The target is a MarR family protein.

Target sequence: MTEIATPSTATADGRGPDVAGLLERLRLAEAKLARRREQQTGMNETDRAAMRYLLEQVETAEITPSMIVRALHLSPASGTALIDRLVGRGLVVVEAHPHDRRKKIVRPFDRNIDPDRLDPLTMQLRSLASGLPASDARIVAGFLEDVLAMVSETALPAS

Starting minibinder sequence: MSPEDEAVLRQFARRNGWSPERVERYRRLMAEVRRKIGSEISASAMLYLAMMYGPEALEALVR

Backbone model:
């Protein structure tokens, strides 16, 4: 038995395009990809997001651990574990804060990495999106923005 | 592979405890990427890519 949830609206075959079903399938596909990558590398999607955040900010800000925790919506313990993993792999360094030696900053080991080139899937998706006519892109963007708003408004489970 | 690329590979290999087999696999992949796209990507970026997304991500750059 798999843990994959049965779609809530199992439906008769032959309906027109099932956009909601495709969204469910995309979410499942991304989850499977994330698990495979974590098994292969020991890094999860949050680790990748942290690296992108750091590389995007490296020229404009001194990034503290608390900024990472806030940006990625982590618990402090999760943020510490994430930073320790990235340091252990040589991907980031932790240095004393230039204005308060009791505080730390986190930065990428190599600052000259283009964050847009770190994820091959992101590169492929950008290419795919750039091929859309502007009118189609506007329709897709409007739909995706509505989906993002709904996801952002969904309450987190009580712990 | 250039002395600069090799130095970066050795540094990451020591820090991550990579087996000689993995080091050689990354060396060959890095050299192939360098042949295909030259200096457009740093050695650190190639290793970031492999460490974050798996060695298959480097293979994708050479296809």
């Amino acid at each position: 038995m798999t843990e994959i949830a049965t779609p809530s609206t199992a439906t008769a075959d032959g309906r027109g395009p099932d956009v909601a079903g495709l969204l469910e399938r995309l979410r499942l596909a991304e989850a499977k990809l994330a698990r495979r990558r974590e098994q292969q590398t020991g890094m999860n999607e949050t680790d990748r997001a942290a690296m992108r955040y750091l590389l995007e900010q490296v020229e404009t800000a001194e990034i503290t651990p608390s900024m990472i925790v806030r940006a990625l919506h982590l618990s402090p313990a999760s943020g510490t574990a994430l930073i320790d993993r990235l340091v252990g792999r040589g991907l980031v360094v932790v240095e004393a804060h230039p204005h308060d030696r009791r505080k730390k900053i986190v930065r990428p080991f190599d600052r000259n990495i283009d964050p847009d080139r770190l994820d091959p899937l992101t590169m492929q998706l950008r290419s795919l999106a750039s091929g859309l006519p502007a009118s189609d892109a506007r329709i897709v963007a409007g739909f995706l923005e509505d989906v993002l708003a709904m996801v952002s408004e969904t309450a987190l489970p009580a712990s | 592979m250039s002395p600069e690329d090799e130095a970066v590979l050795r540094q990451f290999a020591r820090r991550n405890g990579w087996s000689p087999e993995r080091v050689e696999r990354y060396r060959r992949l890095m050299a192939e990427v360098r042949r295909k796209i030259g200096s457009e990507i740093s050695a650190s970026a190639m290793l970031y890519l492999a460490m974050m997304y798996g060695p298959e991500a480097l293979e994708a750059l050479v296809r």

All structures and binding outcomes here are computed predictions, and none was measured in an experiment.

## Candidate 1: position 52

Met52→Tyr, in the binder's third helix, lowered predicted affinity. The methionine had rested against target Met43, Arg48 and Met51, with a backbone hydrogen bond to Arg48. The mutant could not be placed reliably, perhaps because a rigid ring fits this site poorly. The starting design remained the current lead.

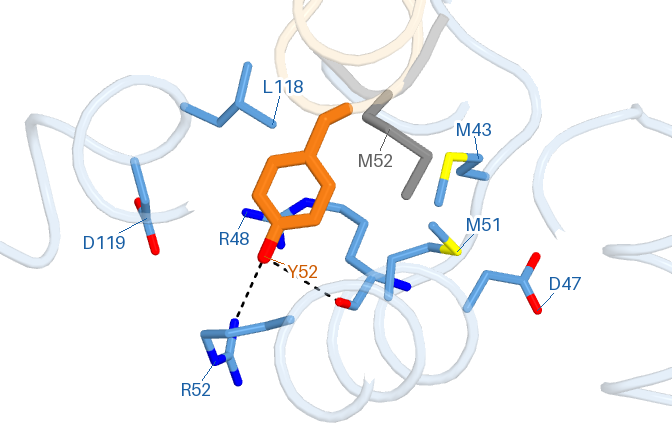
Met52→Tyr near target Met43, Arg48 and Met51, with the old side chain in gray, the new one in orange and target residues in blue. Dashes in these pictures mark polar contacts in a single prediction; the text follows the consensus of the predictions, so the two can differ.

## Candidate 2: positions 51, 52 and 57

With Met51→Phe, Met52→Asn and Ala57→Leu, the modelled interface deteriorated sharply. Binder Met51 had touched target Arg89 and Leu91, and Ala57, in helix 4, had met target Pro120. No dependable binding mode emerged, and the loss could not be assigned to any one mutation.

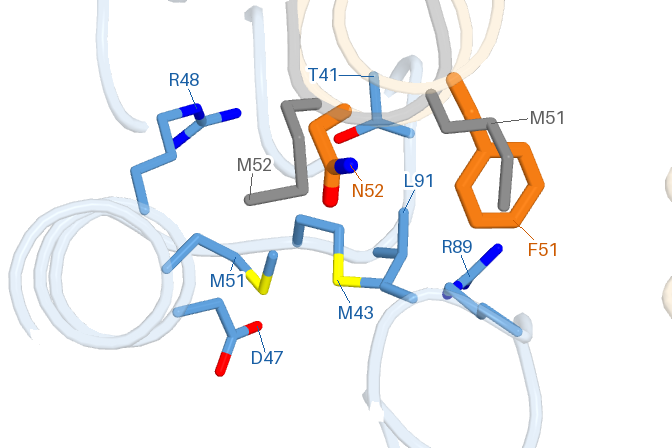
Met52→Asn and Met51→Phe, overlaid on the earlier design's pose, with target Met43, Arg48, Arg89 and Leu91.

## Candidate 3: position 44

Ser44→Asn, in helix 3, left predicted affinity about the same. Both small polar side chains touched and hydrogen-bonded to target Asp110, which probably explained the tolerance. Binder Leu49 lost contact with target Pro120, and serine was retained.

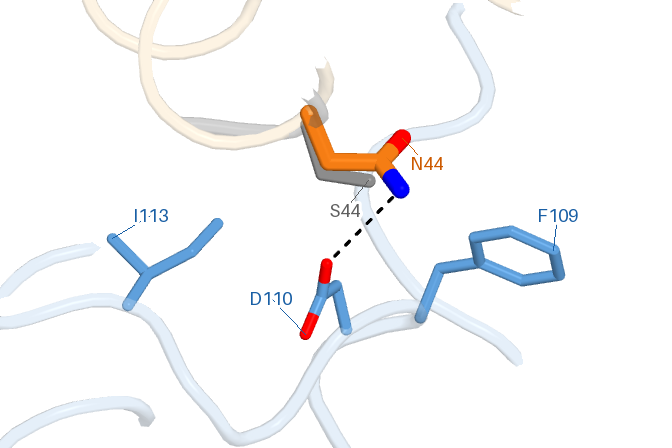
Ser44→Asn beside target Phe109, Asp110 and Ile113.

## Candidate 4: positions 11, 16 and 40

Gln11→Glu and Asn16→Gln in helix 1, with Glu40→Met in a loop, were predicted to weaken binding. Asn16 had hydrogen-bonded to the backbone of target Arg89, whereas Gln11 and Glu40 only grazed target Phe109 and Arg117, respectively. Lengthening residue 16 may have disturbed that bond, but the placement was too uncertain to tell.

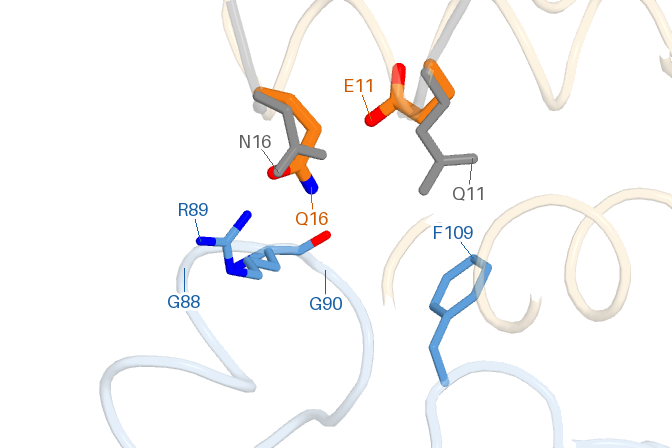
Asn16→Gln and Gln11→Glu, overlaid on the earlier design's pose, with target Arg89, Gly90 and Phe109.

## Candidate 5: positions 16, 51 and 56

Combining Asn16→His, Met51→Ile and Glu56→Ser decreased predicted affinity. The first two replaced residues that touched target Arg89, and the third removed a helix 4 carboxylate paired with target Arg36. Any of these could have mattered, and there was no trustworthy complex to distinguish them.

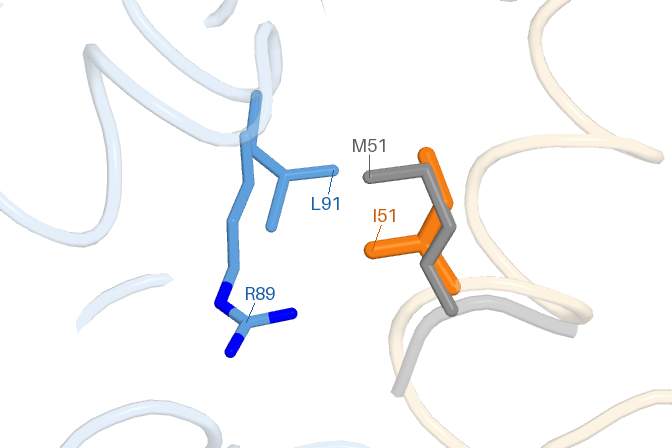
Met51→Ile beside target Arg89 and Leu91.

## Candidate 6: position 15

Arg15→His, in helix 1, made little difference to predicted affinity. Arginine had hydrogen-bonded to the backbone of target Val87, while histidine lay against target Arg89 and Gly90, apparently an even trade. Elsewhere, binder Gln11 met target Phe109 and binder Glu56 lost its salt bridge. The current lead was unchanged.

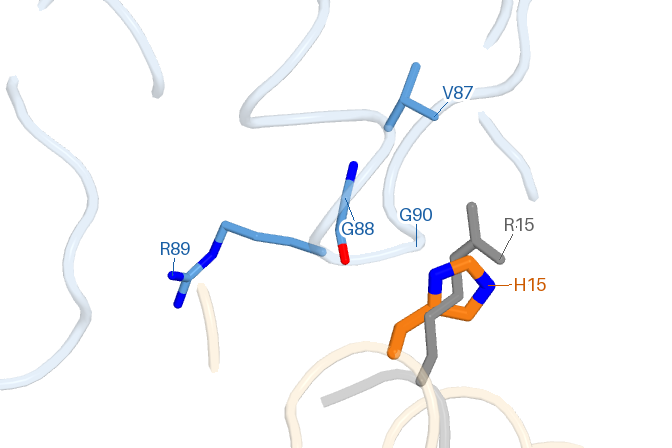
Arg15→His alongside target Val87 through Gly90.

## Candidate 7: position 51

Met51→Tyr alone gave a much lower predicted affinity. The flexible methionine had fitted against target Arg89 and Leu91, whereas the mutant found no convincing placement. An aromatic ring was probably too bulky here, which would also fit the phenylalanine in candidate 2.

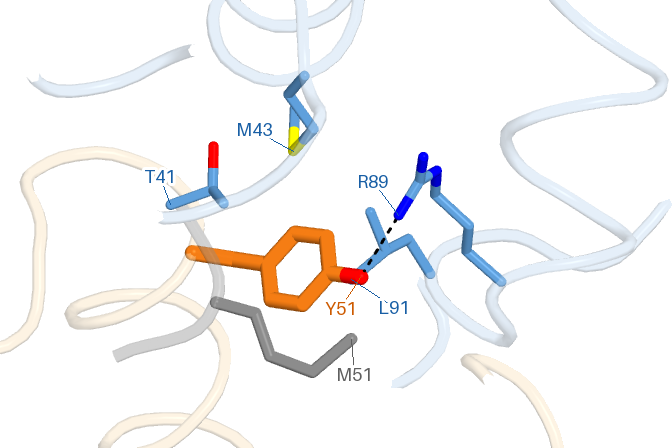
Met51→Tyr with target Thr41, Met43, Arg89 and Leu91.

## Candidate 8: position 45

Ala45→Gln, in helix 3, greatly increased predicted affinity. Alanine had scarcely reached target Ile113, but glutamine lay against it and hydrogen-bonded to the backbone of target Asp114. Its length and amide group probably engaged a loop that alanine left largely unused.

Other contacts shifted too. Binder Phe12 gained target Gly90 and Leu91, and binder Ser44 gained target Phe109, while binder Tyr48 lost its contacts with Leu91 and Phe109. This candidate became the current lead.

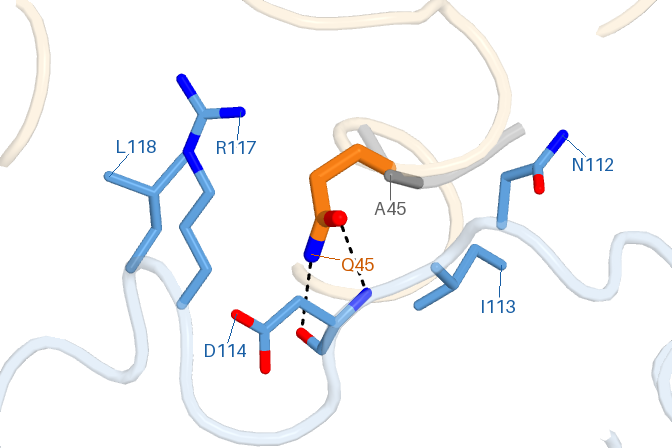
Ala45→Gln beside target Ile113, Asp114 and Arg117.

## Candidate 9: positions 15, 51 and 56

With Arg15→His, Met51→Val and Glu56→Asp, the modelled interface improved. His15 kept contact with target Arg89 and Gly90 but lacked the bond to Val87. Val51 held target Leu91 while releasing Arg89. Glu56 had by then hydrogen-bonded to target Gln40, whereas the shorter Asp56 had no consistent partner.

Binder Tyr48 moved from target Leu55 and Ile113 to Leu118, and binder Leu49 and Met52 gained target Pro120 and Asp47, respectively. A smaller residue 51 may have let helix 3 settle, although no variant isolated that effect. All three mutations were carried into the current lead.

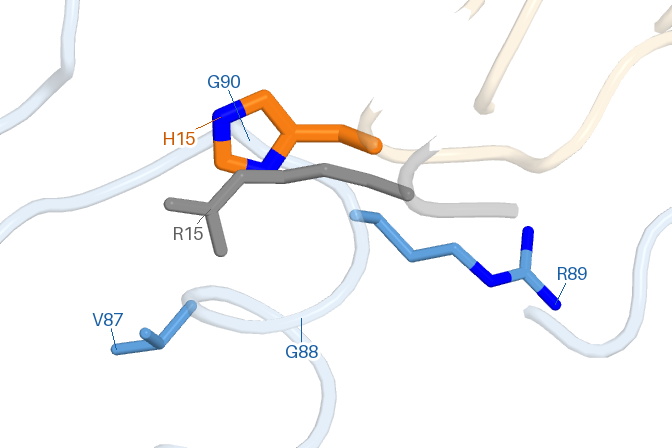
Arg15→His with target Val87, Arg89 and Gly90.

## Candidate 10: position 16

Asn16→Lys was predicted to weaken binding greatly. Lysine still touched target Arg89, but it lost asparagine's hydrogen bond to that residue's backbone and brought two positive charges together. The missing bond and the repulsion probably both contributed.

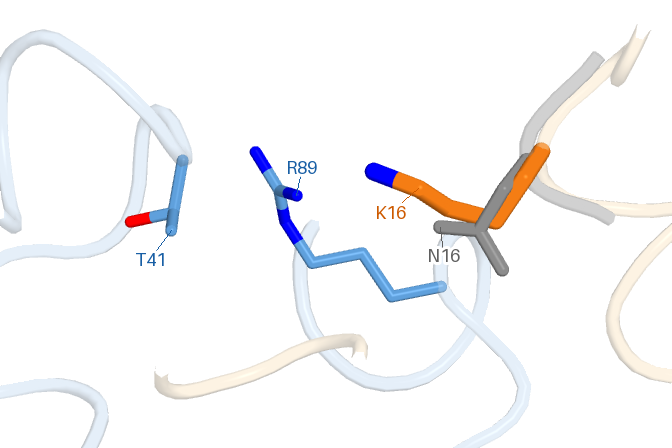
Asn16→Lys near target Thr41 and Arg89.

## Candidate 11: position 40

After Glu40→Gln, predicted affinity held roughly steady. This loop residue hydrogen-bonded to target Arg117 through its own backbone in both versions, so its side-chain charge seemed to matter little. The mutation was not kept.

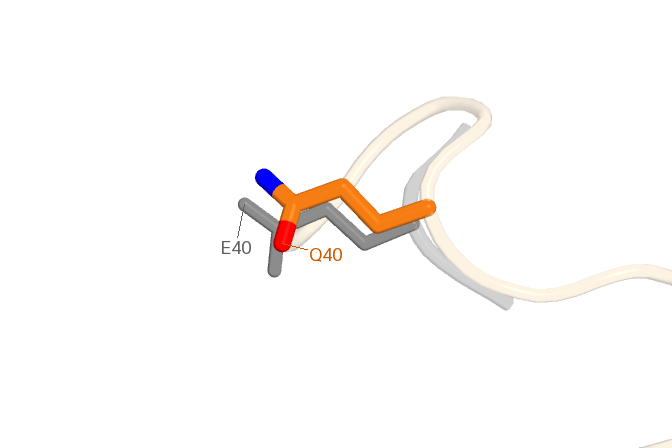
Glu40→Gln, with no target residue near enough to be drawn.

## Candidate 12: position 45

Gln45→Lys decreased predicted affinity steeply. In the current lead, glutamine hydrogen-bonded to the backbones of target Asp114 and Arg117. Lysine made neither bond and only leaned on target Ile113, and the bond from binder Glu40 to Arg117 also disappeared. Length alone thus seemed insufficient without the amide.

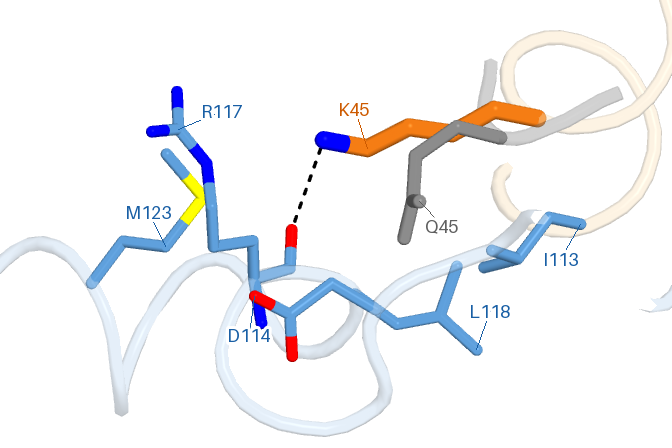
Gln45→Lys with target Ile113, Asp114 and Arg117.

## Candidate 13: positions 12, 15 and 62

Phe12→Tyr, His15→Arg and Val62→Ile together made the modelled interface deteriorate severely. Phe12, in helix 1, had covered target Gly90, Leu91 and Phe109, while tyrosine merely brushed target Asp110 and Ile113. Arg15 touched target Gly90 and Phe109 but not Arg89, and residue 62, in helix 4, had no stable target contact in either form. The added hydroxyl may have suited the nonpolar patch poorly, but it was not tested alone.

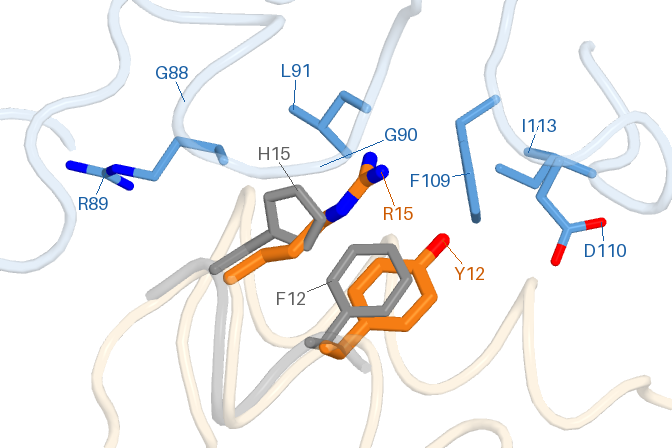
His15→Arg and Phe12→Tyr near target Arg89, Gly90, Leu91 and Phe109.

## Candidate 14: position 12

Phe12→Met produced no clear change in predicted affinity. Methionine retained target Gly90 and Phe109 while losing Leu91, suggesting that a nonpolar chain could stand in for the ring. The current lead kept phenylalanine.

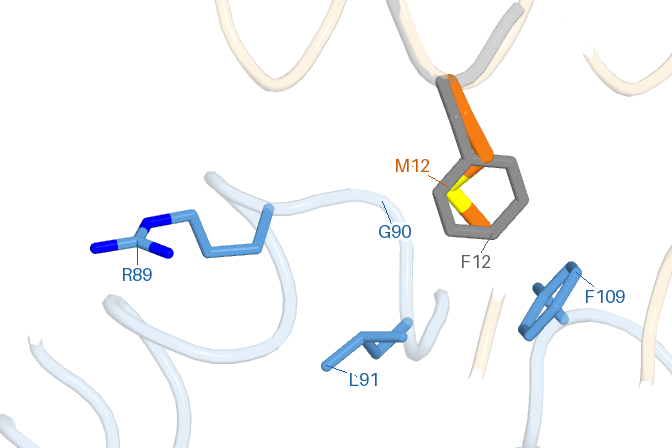
Phe12→Met beside target Gly90, Leu91 and Phe109.

## Candidate 15: position 52

With Met52→Ile, predicted affinity was lower. Isoleucine preserved most of methionine's contacts but lost target Asp47. Among other shifts, binder Phe12 came away from target Gly90, Leu91 and Phe109. Together with candidate 1, this suggested that the site preferred a flexible, unbranched side chain.

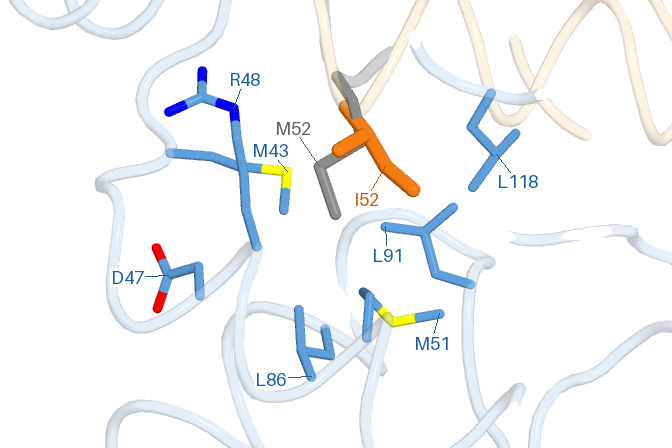
Met52→Ile among target Met43, Asp47, Arg48 and Met51.

## Candidate 16: position 15

His15→Tyr was predicted to leave binding much as it was. Either ring rested on target Arg89 and Gly90, so this surface seemed to accept flat side chains of different sizes. Histidine stayed.

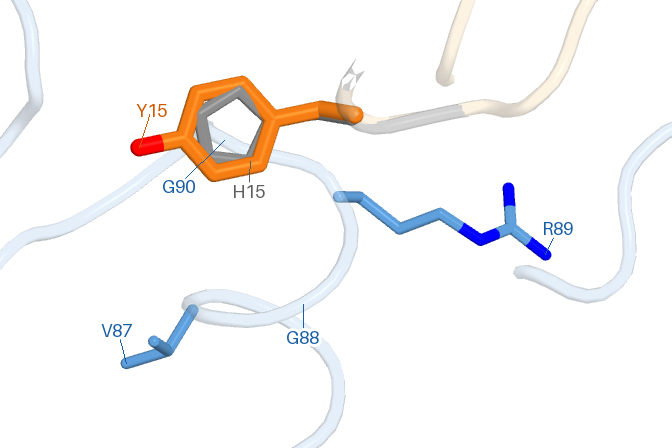
His15→Tyr alongside target Val87 through Gly90.

## What this target wants

The best design was candidate 9, which carried Arg15→His, Ala45→Gln, Met51→Val and Glu56→Asp. Its predicted affinity was far higher than that of the starting design, and its interface was modelled with confidence.

Final sequence: MSPEDEAVLRQFARHNGWSPERVERYRRLMAEVRRKIGSEISASQMLYLAVMYGPDALEALVR

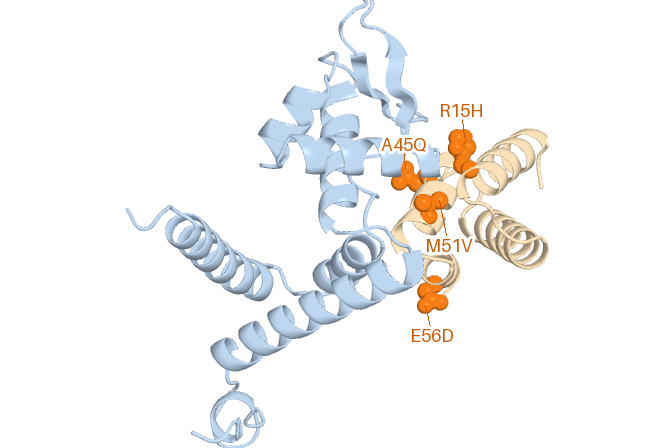
The whole final complex, with the target in pale blue, the binder in pale orange and side chains that differ from the start as orange spheres.

The predictions favored an interface built around binder helix 3. The clearest gain came from glutamine at position 45, whose amide reached the target backbone at Asp114 and Arg117. Methionine was preferred at 52, against target Met43, Asp47, Arg48, Met51 and Leu91. Compact valine served at 51, though it was tested only in combination, and a small polar residue at 44 bonded to target Asp110. Binder Tyr48, Leu49, Tyr53 and Ala57 covered the region around target Leu118 and Pro120, but none was varied alone.

In helix 1, the predictions favored nonpolar phenylalanine or methionine at 12 and asparagine at 16, bonded to the backbone of target Arg89. Position 15 accepted arginine, histidine or tyrosine, and loop position 40 accepted glutamate or glutamine.

The predictions disfavored lysine at 16 or 45, tyrosine at 51 or 52, and isoleucine at 52. Tyrosine at 12 and phenylalanine at 51 also looked worth avoiding, although that evidence came only from combined mutations.